# Reading the interface of a minibinder, mutant by mutant

The target is a bacterial helix-turn-helix domain-containing protein, possibly just one domain of it.

Target sequence: MSGTLVTVEQAAEQLKLHPKTVIRYIRQGRLPATRIGKAYRIERARLDEFAGVTSGHTDAGRAVRTTCIVDIPHTTREDAARITTVLNAAAMTGDAATSPLQIDTAFDPLAGSLKVVLIGSPSDAARLLDMLHLLLDSRP

The binder is a helical minibinder of 68 residues.

Starting sequence: SRDMLRRKIDFLRQYNPDLADQLQEAIDNGASAREIAKILEDNRDEWAGPGMADAIAMEIKRLLAEMN

Predicted structure:
Amino acid sequence: MSGTLVTVEQAAEQLKLHPKTVIRYIRQGRLPATRIGKAYRIERARLDEFAGVTSGHTDAGRAVRTTCIVDIPHTTREDAARITTVLNAAAMTGDAATSPLQIDTAFDPLAGSLKVVLIGSPSDAARLLDMLHLLLDSRP
Amino acid sequence: SRDMLRRKIDFLRQYNPDLADQLQEAIDNGASAREIAKILEDNRDEWAGPGMADAIAMEIKRLLAEMN
Repeated sequence: MSGTLVTVEQAAEQLKLHPKTVIRYIRQGRLPATRIGKAYRIERARLDEFAGVTSGHTDAGRAVRTTCIVDIPHTTREDAARITTVLNAAAMTGDAATSPLQIDTAFDPLAGSLKVVLIGSPSDAARLLDMLHLLLDSRP
Repeated sequence: SRDMLRRKIDFLRQYNPDLADQLQEAIDNGASAREIAKILEDNRDEWAGPGMADAIAMEIKRLLAEMN
């Protein structure tokens, strides 16, 4: 029951959007989905959460906000700039209505460290932390 | 490294599985880093723009440039 998966077409019908728009939201990271075979599958819970935000039924006063502080040692100025640029690009979905994802970075050249502060919904924070992990995994 | 490339393609698959499958097929067929980078460039309209797919594709492109 919980964990029910729906198709892009079913999600589009619920959201009153074209399936192409739903696919665009998935690619932007706004709507989490899994691909099974050649078809996208979206968890009902994720779709309901997304629908609440996009339909204007956002419960902003009761919405969960996560603050993440990440301290990254052994960071060159070049890596800090790259990480900052990529995180900002990943966060810029353009349609965050009332609770936008906030990113702040601070590079300390004396310590050689980067501090990243993420503020947003738990799902937004989780996907940005996954992106950060990808960036750190790529360092020589 | 090839492991890092595979992990990034797996991450891309969460957001743009069609592109990820295309890249993986090329790898399976023996494509070079340069050939894989060309696939990304030829398909810019599928991934360029704000959001996760773009950010991940940019990182794949950067890794391919380092491997070349």

The target's site is mostly helical, with nonpolar V86, A89, A90, M131, L134 and L135 alongside charged R82, R127, D130 and D137. All structures and binding effects here are predictions, and experiments might show otherwise.

Mutations are always in the binder. Each mutant is compared with the reference, the best design so far, initially the starting sequence.

## Mutant 1

I36 in helix 3 has no lasting target contact, while loop residue P50 rests against target M92. Do I36→M and P50→K improve binding?

Result: Yes, predicted binding goes up, and this becomes the reference. M36 makes no stable contact, and K50 only grazes target M92. Binder A55 gains target V86, while some contacts disappear, including binder D21's salt bridge to target R35. The contacts do not clearly explain the gain, and neither mutation can be credited alone.

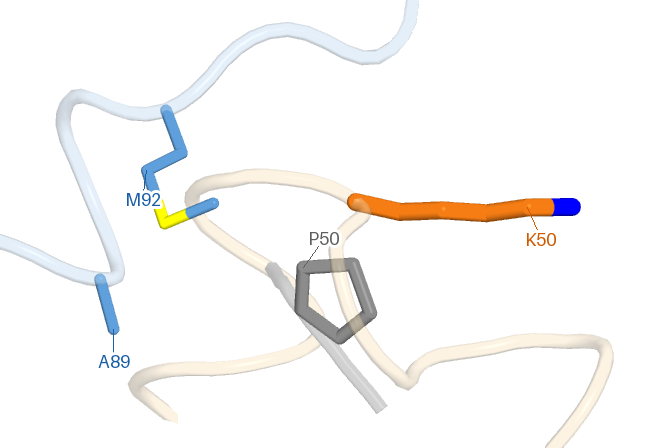
P50→K near target A89 and M92, with the old side chain gray, the new one orange and target residues blue. Each close-up shows one of several predicted models, with close polar atoms joined by dashes; only those that persist from model to model count as bonds in the text.

## Mutant 2

In helix 1, R7 forms a salt bridge with target D137, and Y15 lies against target R127. E59 in helix 4 pairs with target R82 and touches target V86 and L135. True or false: R7→K, Y15→L and E59→R would boost affinity?

Result: False; predicted affinity drops sharply, with no reliable binding position. Putting a positive charge beside target R82 is one plausible cause.

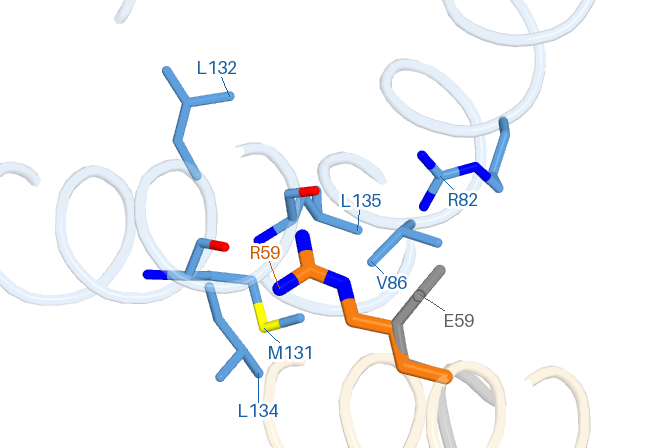
E59→R laid onto the reference pose, near target R82, V86 and L135.

## Mutant 3

M4 in helix 1 touches target S138, loop residue G49 brushes target G94, and A55 in helix 4 nestles against target V86, A90 and M131. Is binding lost with M4→Q, G49→K and A55→F?

Result: Yes, modelled binding declines steeply, and the binder's placement becomes uncertain. Phenylalanine may be too large for alanine's space, though the other mutations could contribute.

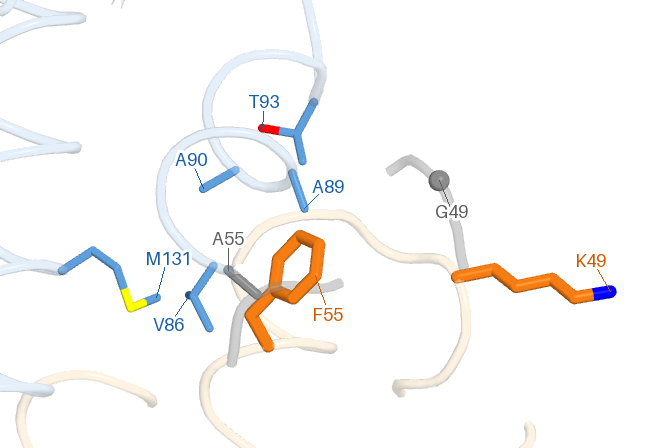
A55→F and G49→K, with target V86, A90, T93 and M131.

## Mutant 4

K38 in helix 3 has no consistent partner on the target. Does binding survive K38→Q intact?

Result: Yes, predicted binding is about the same, and the reference stays. Q38 also finds no partner, which probably explains why losing the charge matters little.

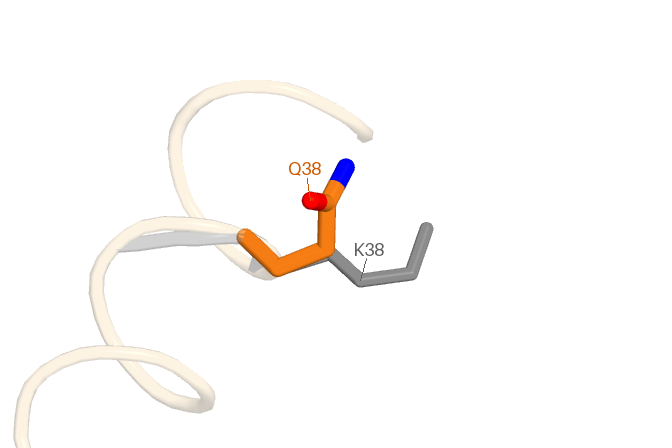
K38→Q, with the old binder laid onto the new pose and no target residue near enough to draw.

## Mutant 5

F11 in helix 1 lies across target D130, M131 and L134. In helix 4, A53 has no stable contact, and R62 touches the similarly charged target R82. Is a mutant with F11→Q, A53→L and R62→V worth synthesizing for tighter binding?

Result: No, it is predicted to bind far worse, with no dependable pose. Losing the aromatic ring may outweigh any relief of charge repulsion, but these effects are not separated.

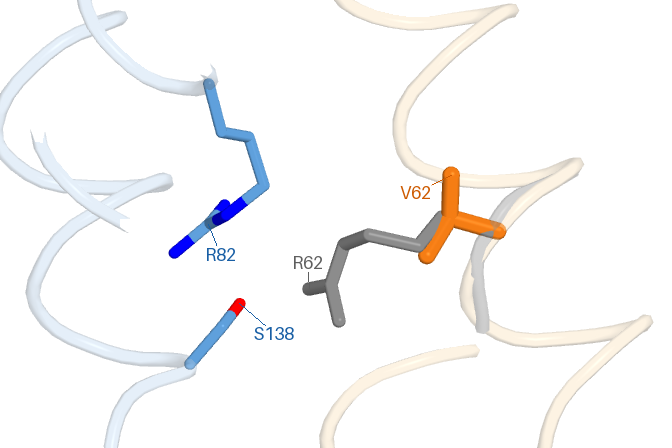
R62→V laid onto the reference pose, near target R82 and S138.

## Mutant 6

Suppose Y15→L alone replaces the helix 1 tyrosine that meets target R127. What happens to binding?

Result: It is predicted to weaken greatly, leaving the pose unresolved. An aromatic ring can stack against arginine in a way leucine cannot, which may be the reason. This mutation alone could account for mutant 2's decline.

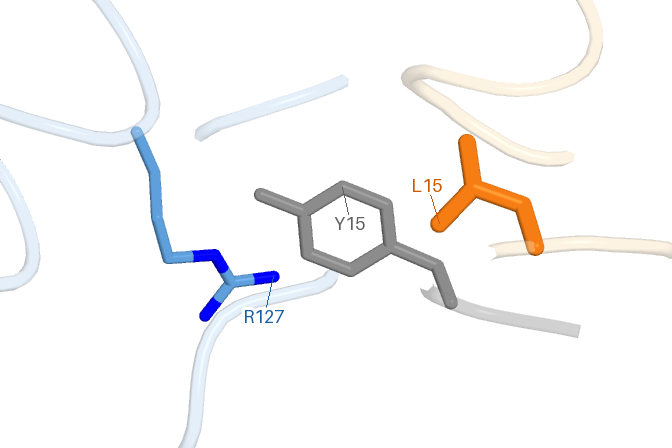
Y15→L beside target R127.

## Mutant 7

R7 pairs with target D137, and I56 in helix 4 touches target M131. Do R7→K and I56→F make the binder hold on better?

Result: No, computed binding is much worse, and no trustworthy pose emerges. The ring may crowd target M131, or the shorter lysine may pair less well with target D137.

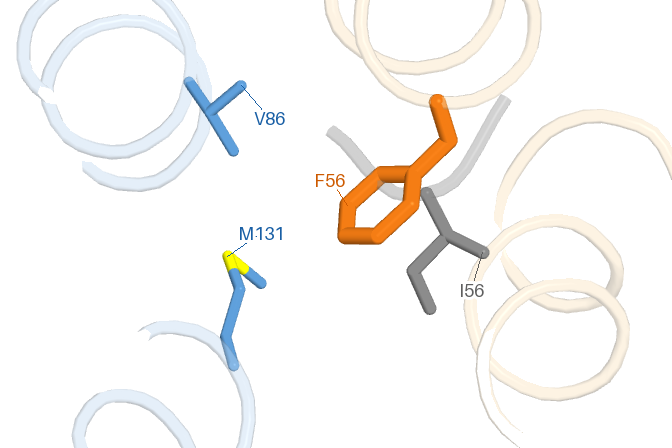
I56→F near target V86 and M131.

## Mutant 8

G51, in the loop before helix 4, shares a backbone-to-backbone hydrogen bond with target M92. True or false: G51→P would raise affinity?

Result: False; predicted affinity falls a long way, and the binder cannot be placed confidently. Proline lacks a backbone NH and restricts backbone angles, either of which could disrupt this bond.

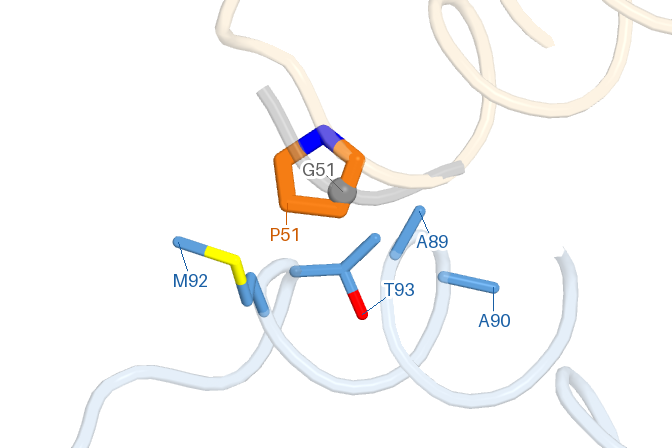
G51→P near target A89, A90, M92 and T93.

## Mutant 9

R7 bridges to target D137, F11 covers target D130, M131 and L134, and M58 in helix 4 touches target V86. Is binding lost with R7→K, F11→L and M58→A?

Result: Yes, predicted binding declines heavily, and the geometry is uncertain. Shrinking two nonpolar side chains probably removes useful packing, though no single mutation can be blamed.

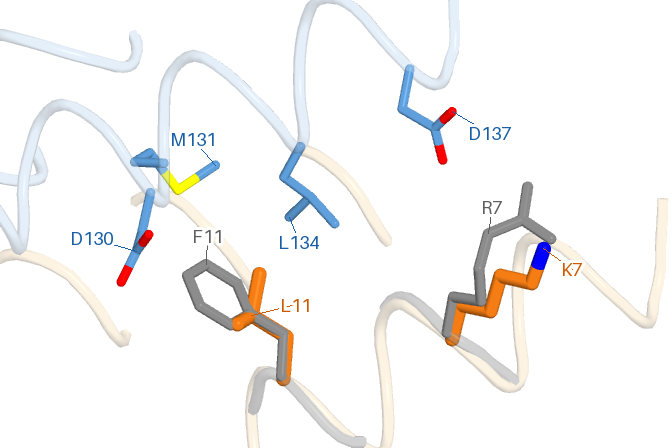
F11→L and R7→K laid onto the reference pose, with target D130, M131, L134 and D137.

## Mutant 10

K8 in helix 1 leans on target L134 and hydrogen-bonds to target S138. Does binding survive K8→Q intact?

Result: Yes, and it is predicted to improve, making this the reference. Q8 keeps target L134 but loses the hydrogen bond. Binder R62 now bonds to target S138, and binder M4 reaches target D137. Target M131 gains packing from binder E59 while losing it from binder A55 and I56. The benefit may come from this resettling of the interface.

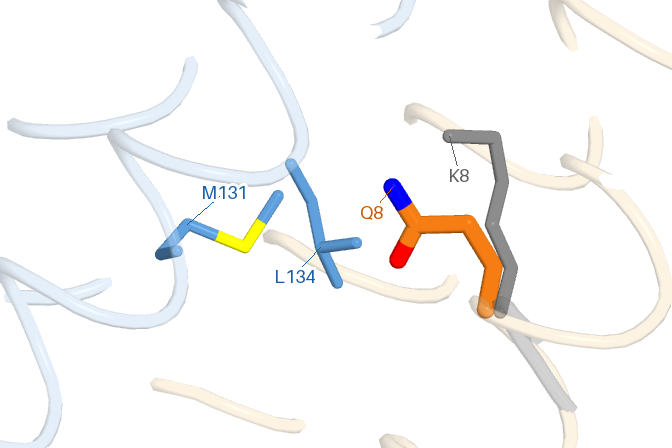
K8→Q near target M131 and L134, with the old binder laid onto the new pose.

## Mutant 11

D18 in helix 2 forms a salt bridge with target R35. Is D18→E worth making for tighter binding?

Result: Probably not; computed binding looks unchanged, and the reference keeps D18. E18 has no lasting contact, suggesting that the bridge contributes little.

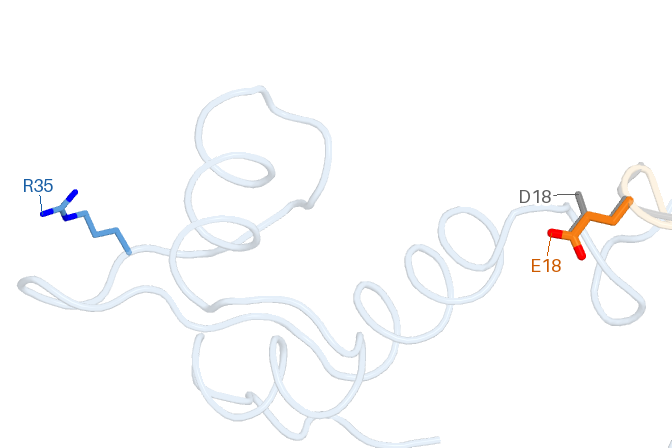
D18→E with target R35.

## Mutant 12

Loop residues N16 and A48 make no steady contact with the target. Suppose N16→L and A48→K are introduced: what happens to binding?

Result: It is expected to weaken severely, with no reliable pose. Contacts do not explain this; the mutations might disturb the binder's own loops.

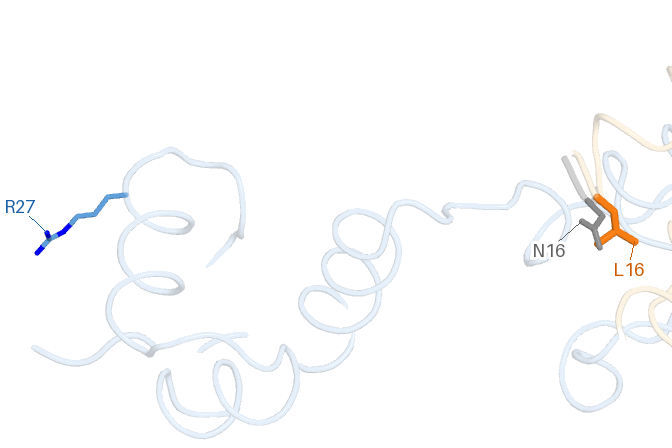
N16→L with target R27.

## Mutant 13

In helix 4, A55 meets target V86, A89 and A90, while I56 grazes target M131. E59 pairs with target R82 and touches target V86, M131 and L135. Do A55→L, I56→R and E59→P improve binding?

Result: No, modelled binding is far worse, and the placement is doubtful. Extra bulk, a charge near nonpolar surface and a proline within a helix are all plausible causes.

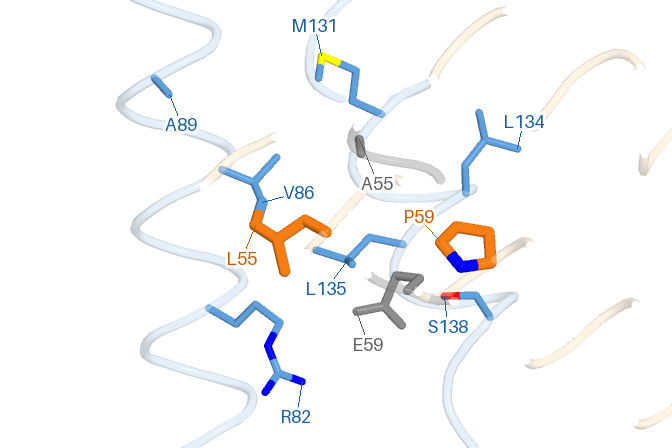
A55→L and E59→P, with target R82, V86, A89, M131 and L135.

## Mutant 14

M52 in helix 4 fits against target A90, R127 and M131. True or false: M52→G would boost affinity?

Result: False; predicted affinity plunges, and no convincing pose remains. Glycine removes a side chain spanning two stretches of the target and may also loosen the helix.

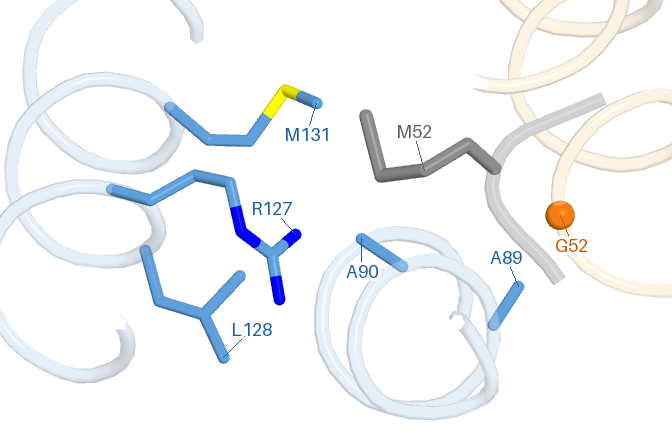
M52→G near target A90, R127 and M131.

## Mutant 15

P17 in helix 2 just brushes target R35. E59 bridges to target R82 and contacts target V86, M131 and L135. Is binding lost with P17→I and E59→K?

Result: Yes, computed binding declines sharply, with the pose uncertain. Repulsion from target R82 is a likely contributor, although P17→I may also matter.

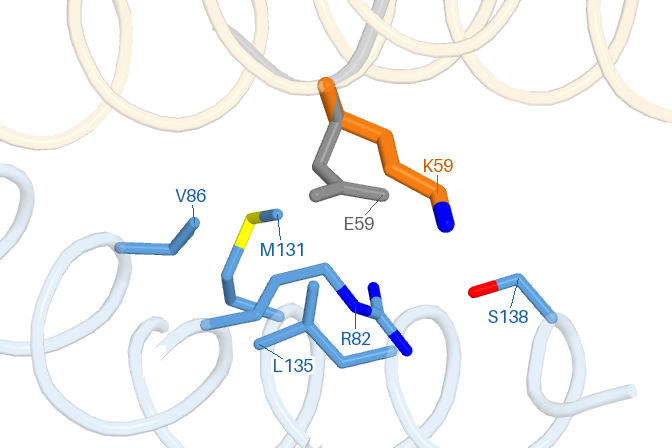
E59→K laid onto the reference pose, near target R82, V86, M131 and L135.

## Mutant 16

Q8 rests on target L134, while K38 in helix 3 and L63 in helix 4 have no stable target contacts. Does binding survive Q8→K, K38→Q and L63→E intact?

Result: Yes, and predicted binding improves, so all three are kept. K8 touches target L134, Q38 and E63 make no lasting contacts, and binder R62 loses its hydrogen bond to target S138. This sequence differs from mutant 4 only by L63→E, which points to that mutation as helpful, though the contacts do not show why.

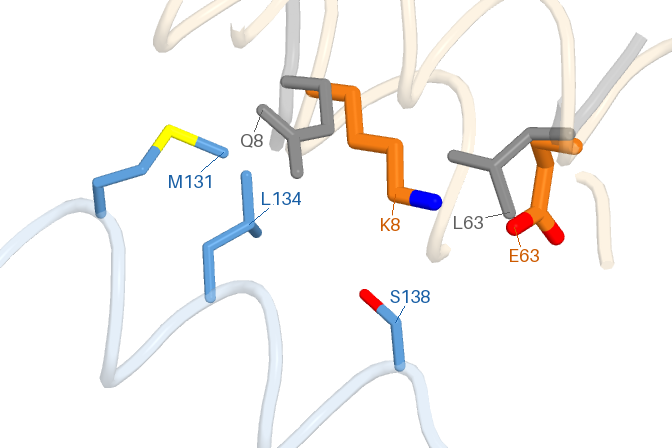
Q8→K and L63→E, with target M131, L134 and S138.

## The best design

Mutant 16 is best overall and is predicted to bind far better than the start, with a confidently modelled interface. It carries I36→M, K38→Q, P50→K and L63→E.

Final sequence: SRDMLRRKIDFLRQYNPDLADQLQEAIDNGASAREMAQILEDNRDEWAGKGMADAIAMEIKRELAEMN

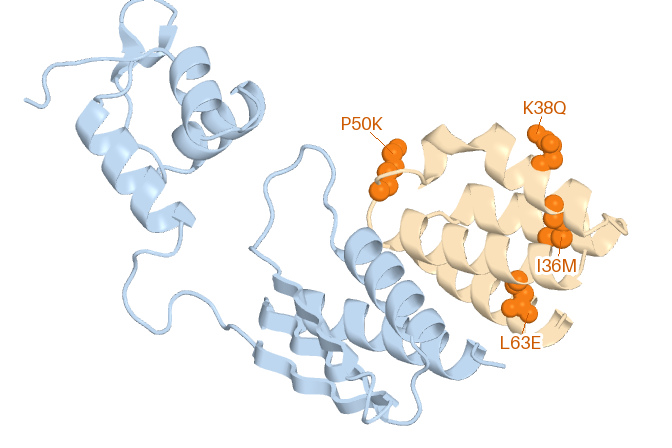
The final complex, with the target pale blue, the binder pale orange and side chains that differ from the start as orange spheres.

## What this target wants

The predictions favor a binder whose helices 1 and 4 cover the nonpolar surface around target A90, M131 and L134. Single mutations give the clearest guidance: keep binder Y15's aromatic ring against target R127, flexible G51 for the backbone bond to target M92, and M52's long nonpolar side chain against target A90, R127 and M131.

Combined mutations suggest, less firmly, keeping the binder's aromatic F11, small A55, aliphatic I56 and acidic E59, the last facing target R82. Binder R7 pairs with target D137, but its importance is never tested alone. Binder position 8 accepts lysine or glutamine against target L134.

The predictions argue against proline at binder position 51 and, more tentatively, against bulk at 55 or 56 and positive charge or proline at 59. Positions without target contacts still need care: some tolerate or reward change, while mutating binder loop residues 16 and 48 together greatly weakens predicted binding.